Student: What is the target, and where does the binder sit?

Tutor: It is an acetyltransferase from Caudoviricetes, the tailed phages, and the sequence may cover just one domain. The site is mostly helical, taking in the target's N-terminal helix, the loop and helix that follow, and a helix further along the chain. The structures and binding outcomes here are all computed, not measured.

Student: These are the sequences.

Target: MKTFDEFLTEGTPKPHDEVMKTISNNWNKKNKGSNFNVQHRPATSDGKQKEHIYLGLIDVKPEARGKGMGKRFTKGVTKYADKNKLPVSVKPGPEKGREKDLDRFYRNFGFKDNKKKDIAPHPMIRKPKDS

Starting minibinder, 69 residues: QKTISEKEFLEFLQKYMGPDEGEYFEKKFEEQGSISQEELFDYGMIVHAELMSSGQDEAAKELEKLLNQ

In silico complex, binder last:
């Protein structure tokens, strides 16, 4: 009898960008009227960026707020990132008056100020967790 | 919009991950009491991403159908 991990190792890995598109599509199909976007960004040939996931858009329609959709989406993305040892970057939304709430939200997922910008250009970056 | 049931999800797990893995998740769900349809969807999305990442296309397509009914 094989475990789930053994079953996973029998397959041929897909590119991360294909998986990120699928995650985004599935969330958008289930949550019409809201917009979710996560992207894989490859390392650049000039070395200015390293491979990472960009958490591009979490836009929950007003009628759907309060259901934790942003937290749930981010949790799924960061679990994938940890399993694949990928950093995650984010540009917190420009919504005025929500800057402290959005900052706390991302810090709770392990995002920190991205001062070096050696992986991605975005204001916050999350390093993958070992476990 | 129809949502995935615990029974459908556990049957999927048993088909692709063996009976021990299905039993494990069933017990995990029982320990937490009921599981909401949102929690089943969220967990299913995590498993789906793992199946996609590993190239388990048949299992991923089947799970995607269950998640998007």
């Amino acid at each position: 009898m094989k475990t789930f991990d053994e079953f996973l190792t029998e397959g041929t890995p897909k590119p991360h960008d294909e998986v990120m598109k699928t995650i985004s599509n599935n969330w958008n199909k289930k949550n019409k009227g809201s917009n979710f976007n996560v992207q894989h960004r490859p390392a650049t040939s000039d070395g200015k960026q390293k491979e990472h996931i960009y958490l591009g858009l979490i836009d929950v329609k007003p009628e759907a707020r309060g259901k934790g959709m942003g937290k749930r989406f981010t949790k799924g993305v960061t679990k994938y990132a940890d399993k694949n040892k990928l950093p995650v970057s984010v540009k917190p939304g420009p919504e005025k008056g929500r800057e402290k709430d959005l900052d706390r939200f991302y810090r709770n997922f392990g995002f920190k100020d991205n001062k070096k910008k050696d992986i991605a250009p975005h204001p916050m970056i999350r390093k993958p967790k070992d476990s | 919009q129809k949502t995935i049931s615990e029974k459908e999800f556990l049957e999927f797990l048993q088909k692709y991950m063996g009976p021990d893995e299905g039993e494990y998740f069933e017990k995990k769900f029982e320990e937490q009491g009921s599981i909401s349809q949102e929690e089943l969807f969220d967990y299913g999305m995590i498993v789906h991403a793992e199946l996609m990442s590993s190239g388990q296309d048949e299992a991923a397509k089947e799970l995607e159908k269950l998640l998007n009914q």

The first candidate has F to D at position 41 and S to Y at position 53, both in the binder's third helix. What happens?

Tutor: F41 rests against the target's W27 and K30, while S53 touches its Y80 and shares a backbone hydrogen bond with its K14. Predicted binding is reduced, and no reliable pose emerges. Losing an aromatic contact or crowding position 53 could each be responsible.

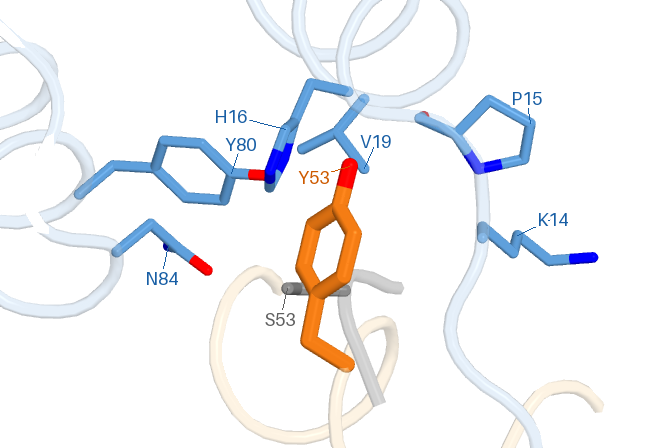
S to Y at position 53, overlaid on the earlier pose near target K14, H16 and Y80, with the old side chain gray, the new one orange and target residues blue. Dashes in these pictures mark polar contacts in a single prediction; a bond that most other predictions lack is treated as absent in the text.

Student: What about K to L at position 2?

Tutor: The binder's K2, in a loop, only grazes target K30. Predicted affinity decreases sharply and the binder's placement becomes uncertain. So faint a contact does not explain it.

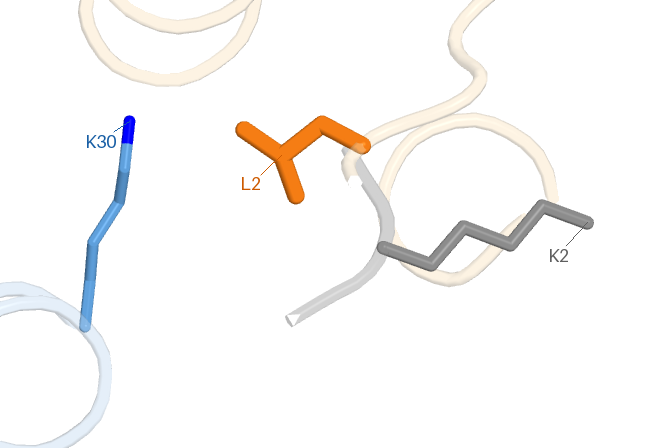
K to L at position 2, with target K30.

Student: And D to Q at position 42 with A to Y at position 49?

Tutor: Both are in the third helix, where D42 forms a salt bridge with target R72 and A49 nestles against target I23 and Y80. This candidate is a much poorer predicted binder, with no dependable pose. Glutamine lacks the charge for the bridge and tyrosine may be too large, but their effects cannot be separated.

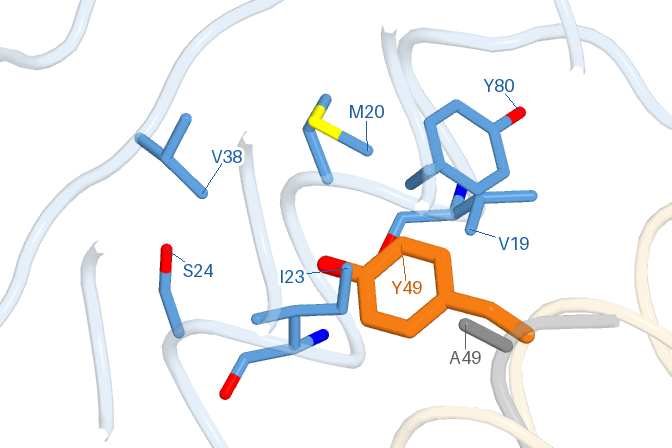
A to Y at position 49, overlaid on the earlier pose near target V19, I23 and Y80.

Student: Suppose we pair Y to F at position 16 with A to Q at position 49?

Tutor: Y16, in the binder's first helix, leans on target F7, and A49 again starts beside I23 and Y80. Predicted binding is far weaker and the pose is unresolved. Both enlargements of A49 accompany large losses, suggesting limited room, though neither comes alone.

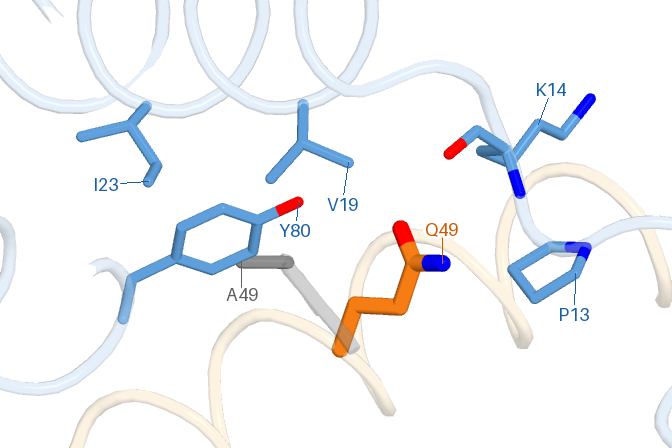
A to Q at position 49, with target V19, I23 and Y80.

Student: How does S to Q at position 53 fare by itself?

Tutor: The serine has its backbone bond to K14 and its contact with Y80. Predicted binding is greatly improved, and this becomes the running best. Glutamine keeps both and also reaches target H16, V19 and N84, so a longer, neutral polar side chain probably fills this partly polar spot better. Binder M45 also gains target I23, although binder E50 loses its salt bridge to target K83 and binder M52 leaves K14.

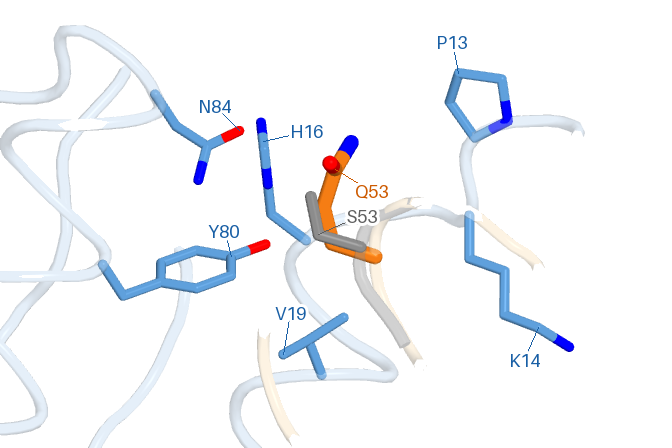
S to Q at position 53, with target H16, V19, Y80 and N84.

Student: From there, what of F to V at position 41 and Q to Y at position 53?

Tutor: F41 covers W27 and K30, and Q53 sits among K14, H16, V19, Y80 and N84. The candidate underperforms badly in silico, without a trustworthy pose. Valine may cover too little of the tryptophan, or the rigid tyrosine may not fit where glutamine bends.

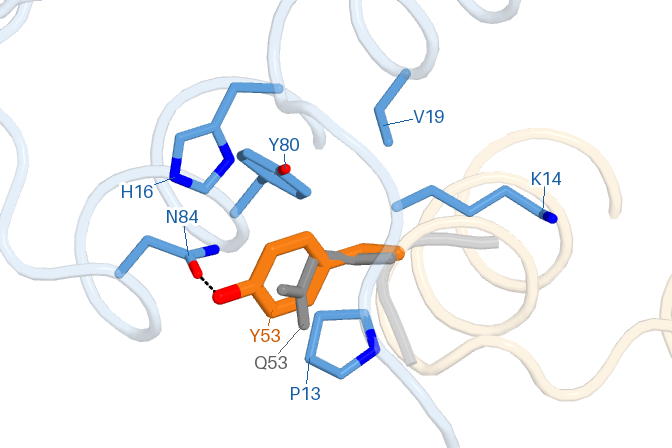
Q to Y at position 53, with target H16, V19, Y80 and N84.

Student: What does E to L at position 50 do?

Tutor: In the running best, this third-helix glutamate touches target L8 and K83. Predicted affinity decreases steeply. Leucine keeps those neighbors and adds target F4 and Y80, while binder M52 gains target T22 and M45 loses I23. An acid may suit the lysine's surroundings even without a steady salt bridge, and extra packing evidently need not help.

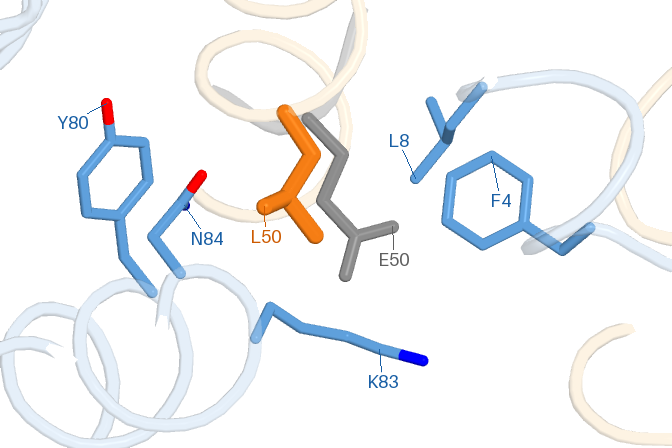
E to L at position 50, with target F4, L8, Y80 and K83.

Student: And E to M at position 21?

Tutor: E21, in the binder's second helix, just brushes target T3 and F4. Predicted binding is essentially unchanged, so the running best stands. Methionine makes no lasting contact, and although M45 picks up W27, position 21 seems peripheral.

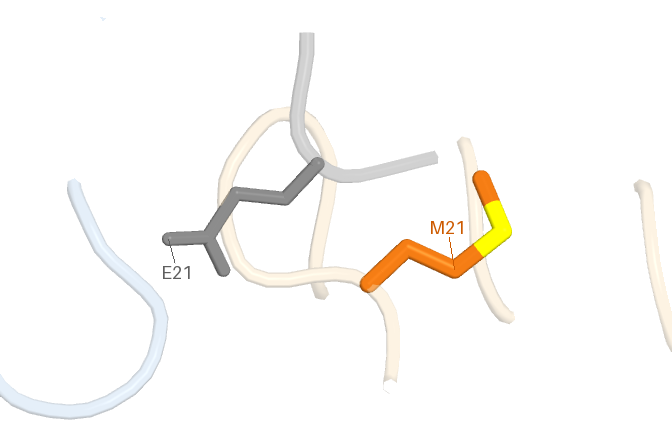
E to M at position 21, with the old binder overlaid on the new pose and no target residue close enough to draw.

Student: What about Q to E at position 53?

Tutor: Q53 bonds to the K14 backbone and touches H16, V19, Y80 and N84. With glutamate, predicted binding is much weaker and no convincing pose appears. The two are nearly the same shape, so the likely cause is a partly buried charge, or the loss of the amide's hydrogen bond donor.

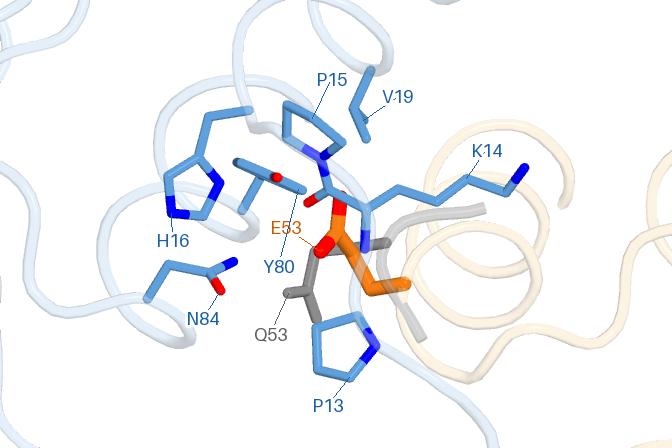
Q to E at position 53, overlaid on the earlier pose near target H16, V19, Y80 and N84.

Student: How about D to Y at position 42?

Tutor: D42 is salt-bridged to target R72. This is a far poorer predicted binder, and its position on the target is uncertain. Both tyrosine and the earlier glutamine remove the negative charge, which suggests that R72 needs an acidic partner here.

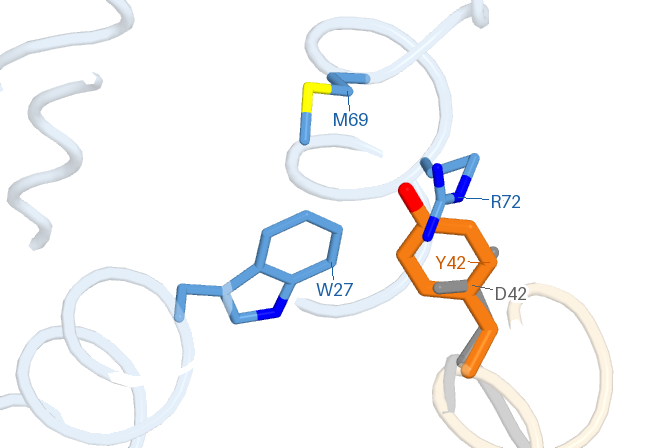
D to Y at position 42, overlaid on the earlier pose near target W27, M69 and R72.

Student: What comes of H to L at position 48 with S to A at position 54?

Tutor: In the third helix, H48 skims target T22 and N26, while S54 touches target L8 and bonds to target T12 backbone to backbone. Predicted affinity increases, and both replacements enter the running best. L48 settles against T22, and A54 keeps the serine's contacts. M45 gains W27, M52 gains T22, and the E50 bridge to K83 returns. Better nonpolar packing or a steadier helix may explain it, but this candidate cannot divide the credit.

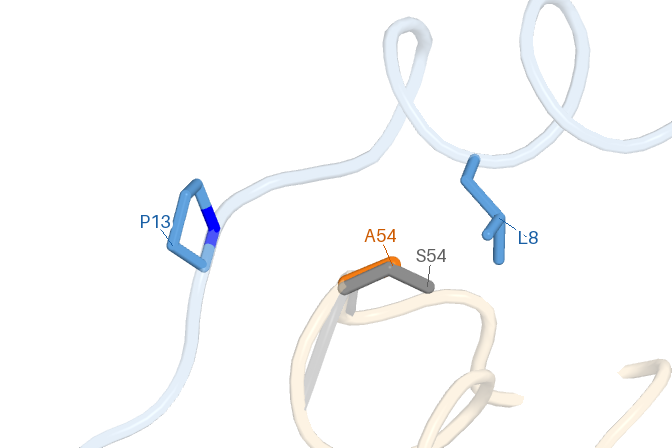
S to A at position 54, with target L8 and P13.

Student: And D to N at position 57?

Tutor: D57, in the binder's fourth helix, forms a salt bridge with target K14. Predicted binding stays about level, so aspartate remains. Asparagine instead hydrogen bonds to the T12 backbone. Other contacts shift too: M52 gains a backbone bond to K14, while binder Y16, M17 and A49 lose some packing. The bridge appears replaceable.

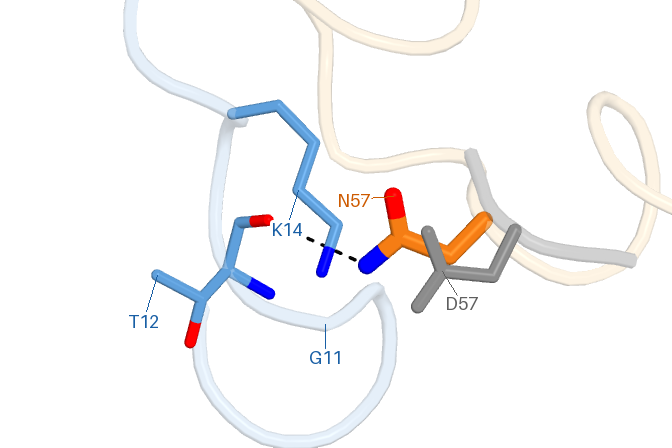
D to N at position 57, with target G11, T12 and K14.

Student: What happens with Y to A at position 24?

Tutor: The binder's Y24, in its second helix, has no persistent contact with the target. The candidate performs much like the running best in silico and is not adopted. Alanine makes no steady contact either, so the ring probably adds little to the interface.

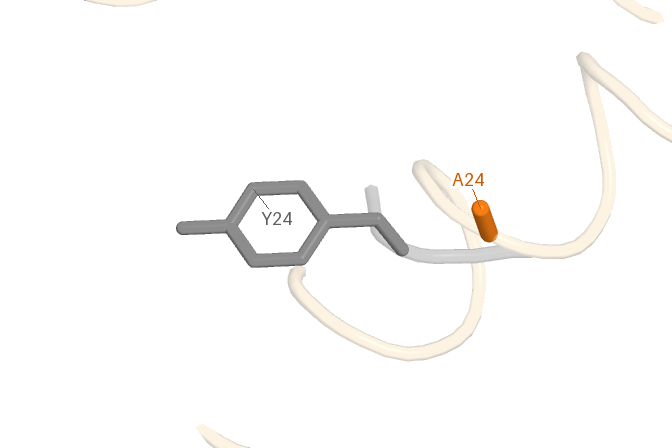
Y to A at position 24, with no target residue close enough to draw.

Student: What about M to N at position 52?

Tutor: M52, in the third helix, lies against target K14 and T22. Predicted affinity hardly moves, and methionine stays. Asparagine touches V19 and T22 and hydrogen bonds to the latter, while E50 gains F4 and A49 loses Y80. The polar bond may offset the lost methionine packing.

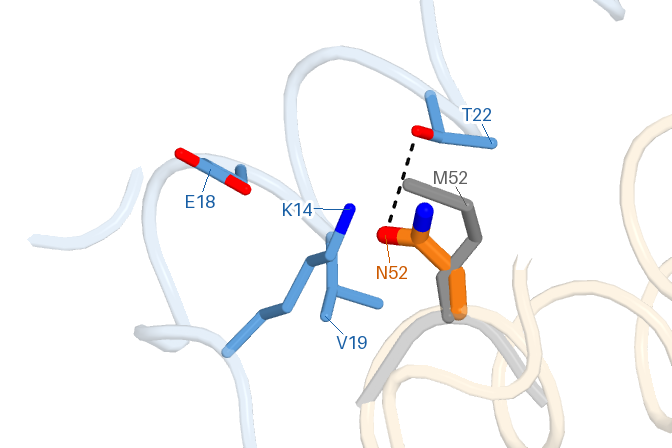
M to N at position 52, with target K14, V19 and T22.

Student: And K to R at position 15?

Tutor: K15, in the binder's first helix, does not engage the target consistently. Predicted binding is effectively unchanged, leaving the running best as it is. Q53 regains a contact with H16, but arginine itself finds no steady partner, as might be expected of a like-for-like replacement off the interface.

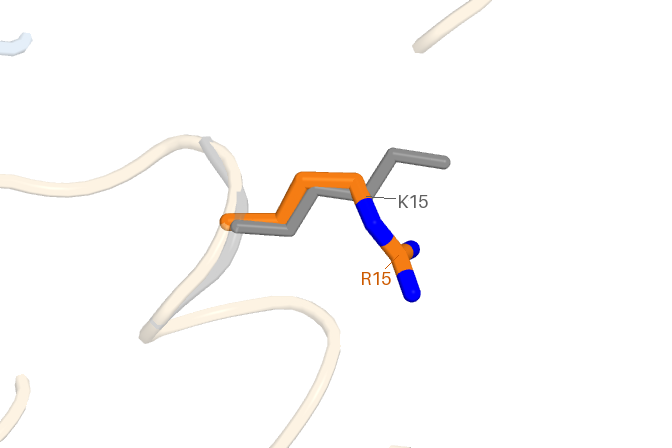
K to R at position 15, with no target residue close enough to draw.

Student: How does E to D at position 38 fare?

Tutor: E38, in the third helix, joins D42 in bridging to target R72. The candidate is an equally good predicted binder, more or less, and glutamate is retained. Aspartate keeps both the packing and the bridge, presumably because the flexible arginine can meet a shorter acid.

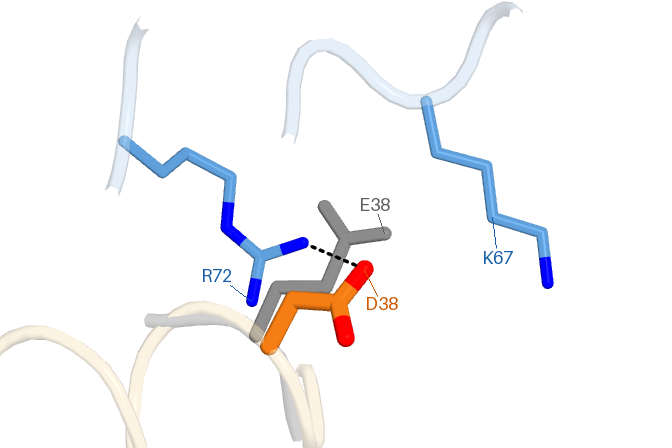
E to D at position 38, with target K67 and R72.

Student: What of Q to S at position 53 with A to S at position 54?

Tutor: Q53 now touches Y80 and hydrogen bonds to N84 and the K14 backbone, while A54 touches L8 and bonds to the T12 backbone. Predicted binding is about the same, and the running best holds. S53 keeps only Y80, and S54 merely grazes target P13. M52 takes over the K14 backbone bond and gains target E18 and V19, while binder L48, A49 and L51 lose some packing. This candidate differs from the start only by L48, which suggests that leucine is valuable and that, with it present, Q53 and A54 are dispensable as a pair.

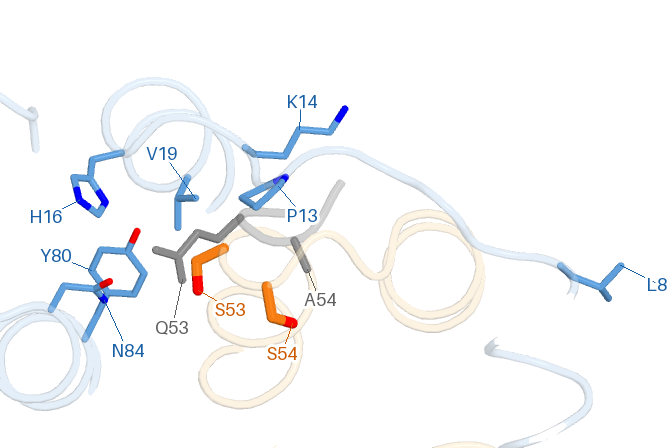
Q to S at position 53 and A to S at position 54, with target L8, P13, K14, Y80 and N84.

Student: And I to E at position 46?

Tutor: I46, in the third helix, rests on target K79. Predicted affinity shows no real change, so isoleucine is kept. Glutamate holds that contact and adds a salt bridge to K79, while A49 loses I23. The bridge may only repay the cost of taking the charges out of water.

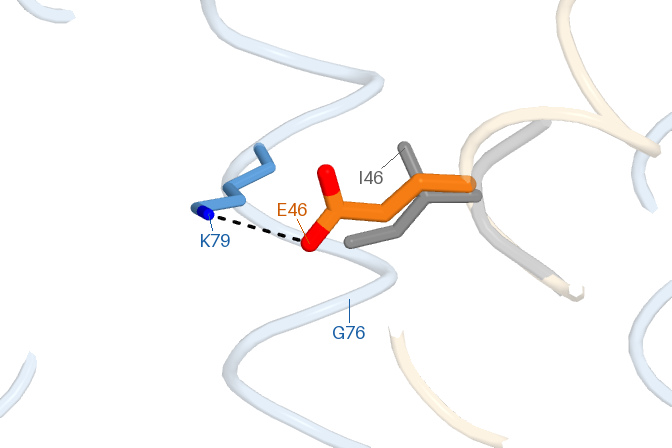
I to E at position 46, with target G76 and K79.

Student: Which design is best overall?

Tutor: The one with H to L at position 48, S to Q at position 53 and S to A at position 54. Its predicted binding is far stronger than the start's, and its interface is modelled with confidence.

Final design: QKTISEKEFLEFLQKYMGPDEGEYFEKKFEEQGSISQEELFDYGMIVLAELMQAGQDEAAKELEKLLNQ

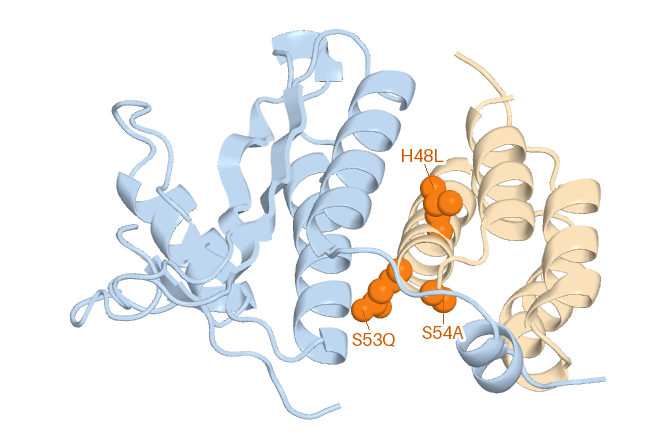
The whole final complex, with the target pale blue, the binder pale orange and side chains that differ from the start as orange spheres.

Student: So what does this target want from a binder?

Tutor: The predictions favor an interface carried by the binder's third helix. Its F41, M45, L48 and A49 form a nonpolar face against target W27, I23, T22 and Y80, while binder Y16, M17, L51 and A59 cover target F4 and F7. Leucine is favored at 48, and the case for an aromatic at 41 and a small residue at 49 rests only on paired replacements.

They also favor acids facing the target's basic residues: aspartate at 42 and either acid at 38 for R72, and glutamate at 50 for K83. Position 53 suits neutral polar glutamine, or serine when L48 is present, and 54 accepts alanine or serine. Positions 15, 21, 24, 46, 52 and 57 tolerate the replacements tried.

For predicted binding, avoid losing the acid at 42 or 50, placing glutamate at 53, and probably adding bulk at 49 or an aromatic at 53. Leucine at position 2 is also disfavored, for reasons the contacts do not reveal.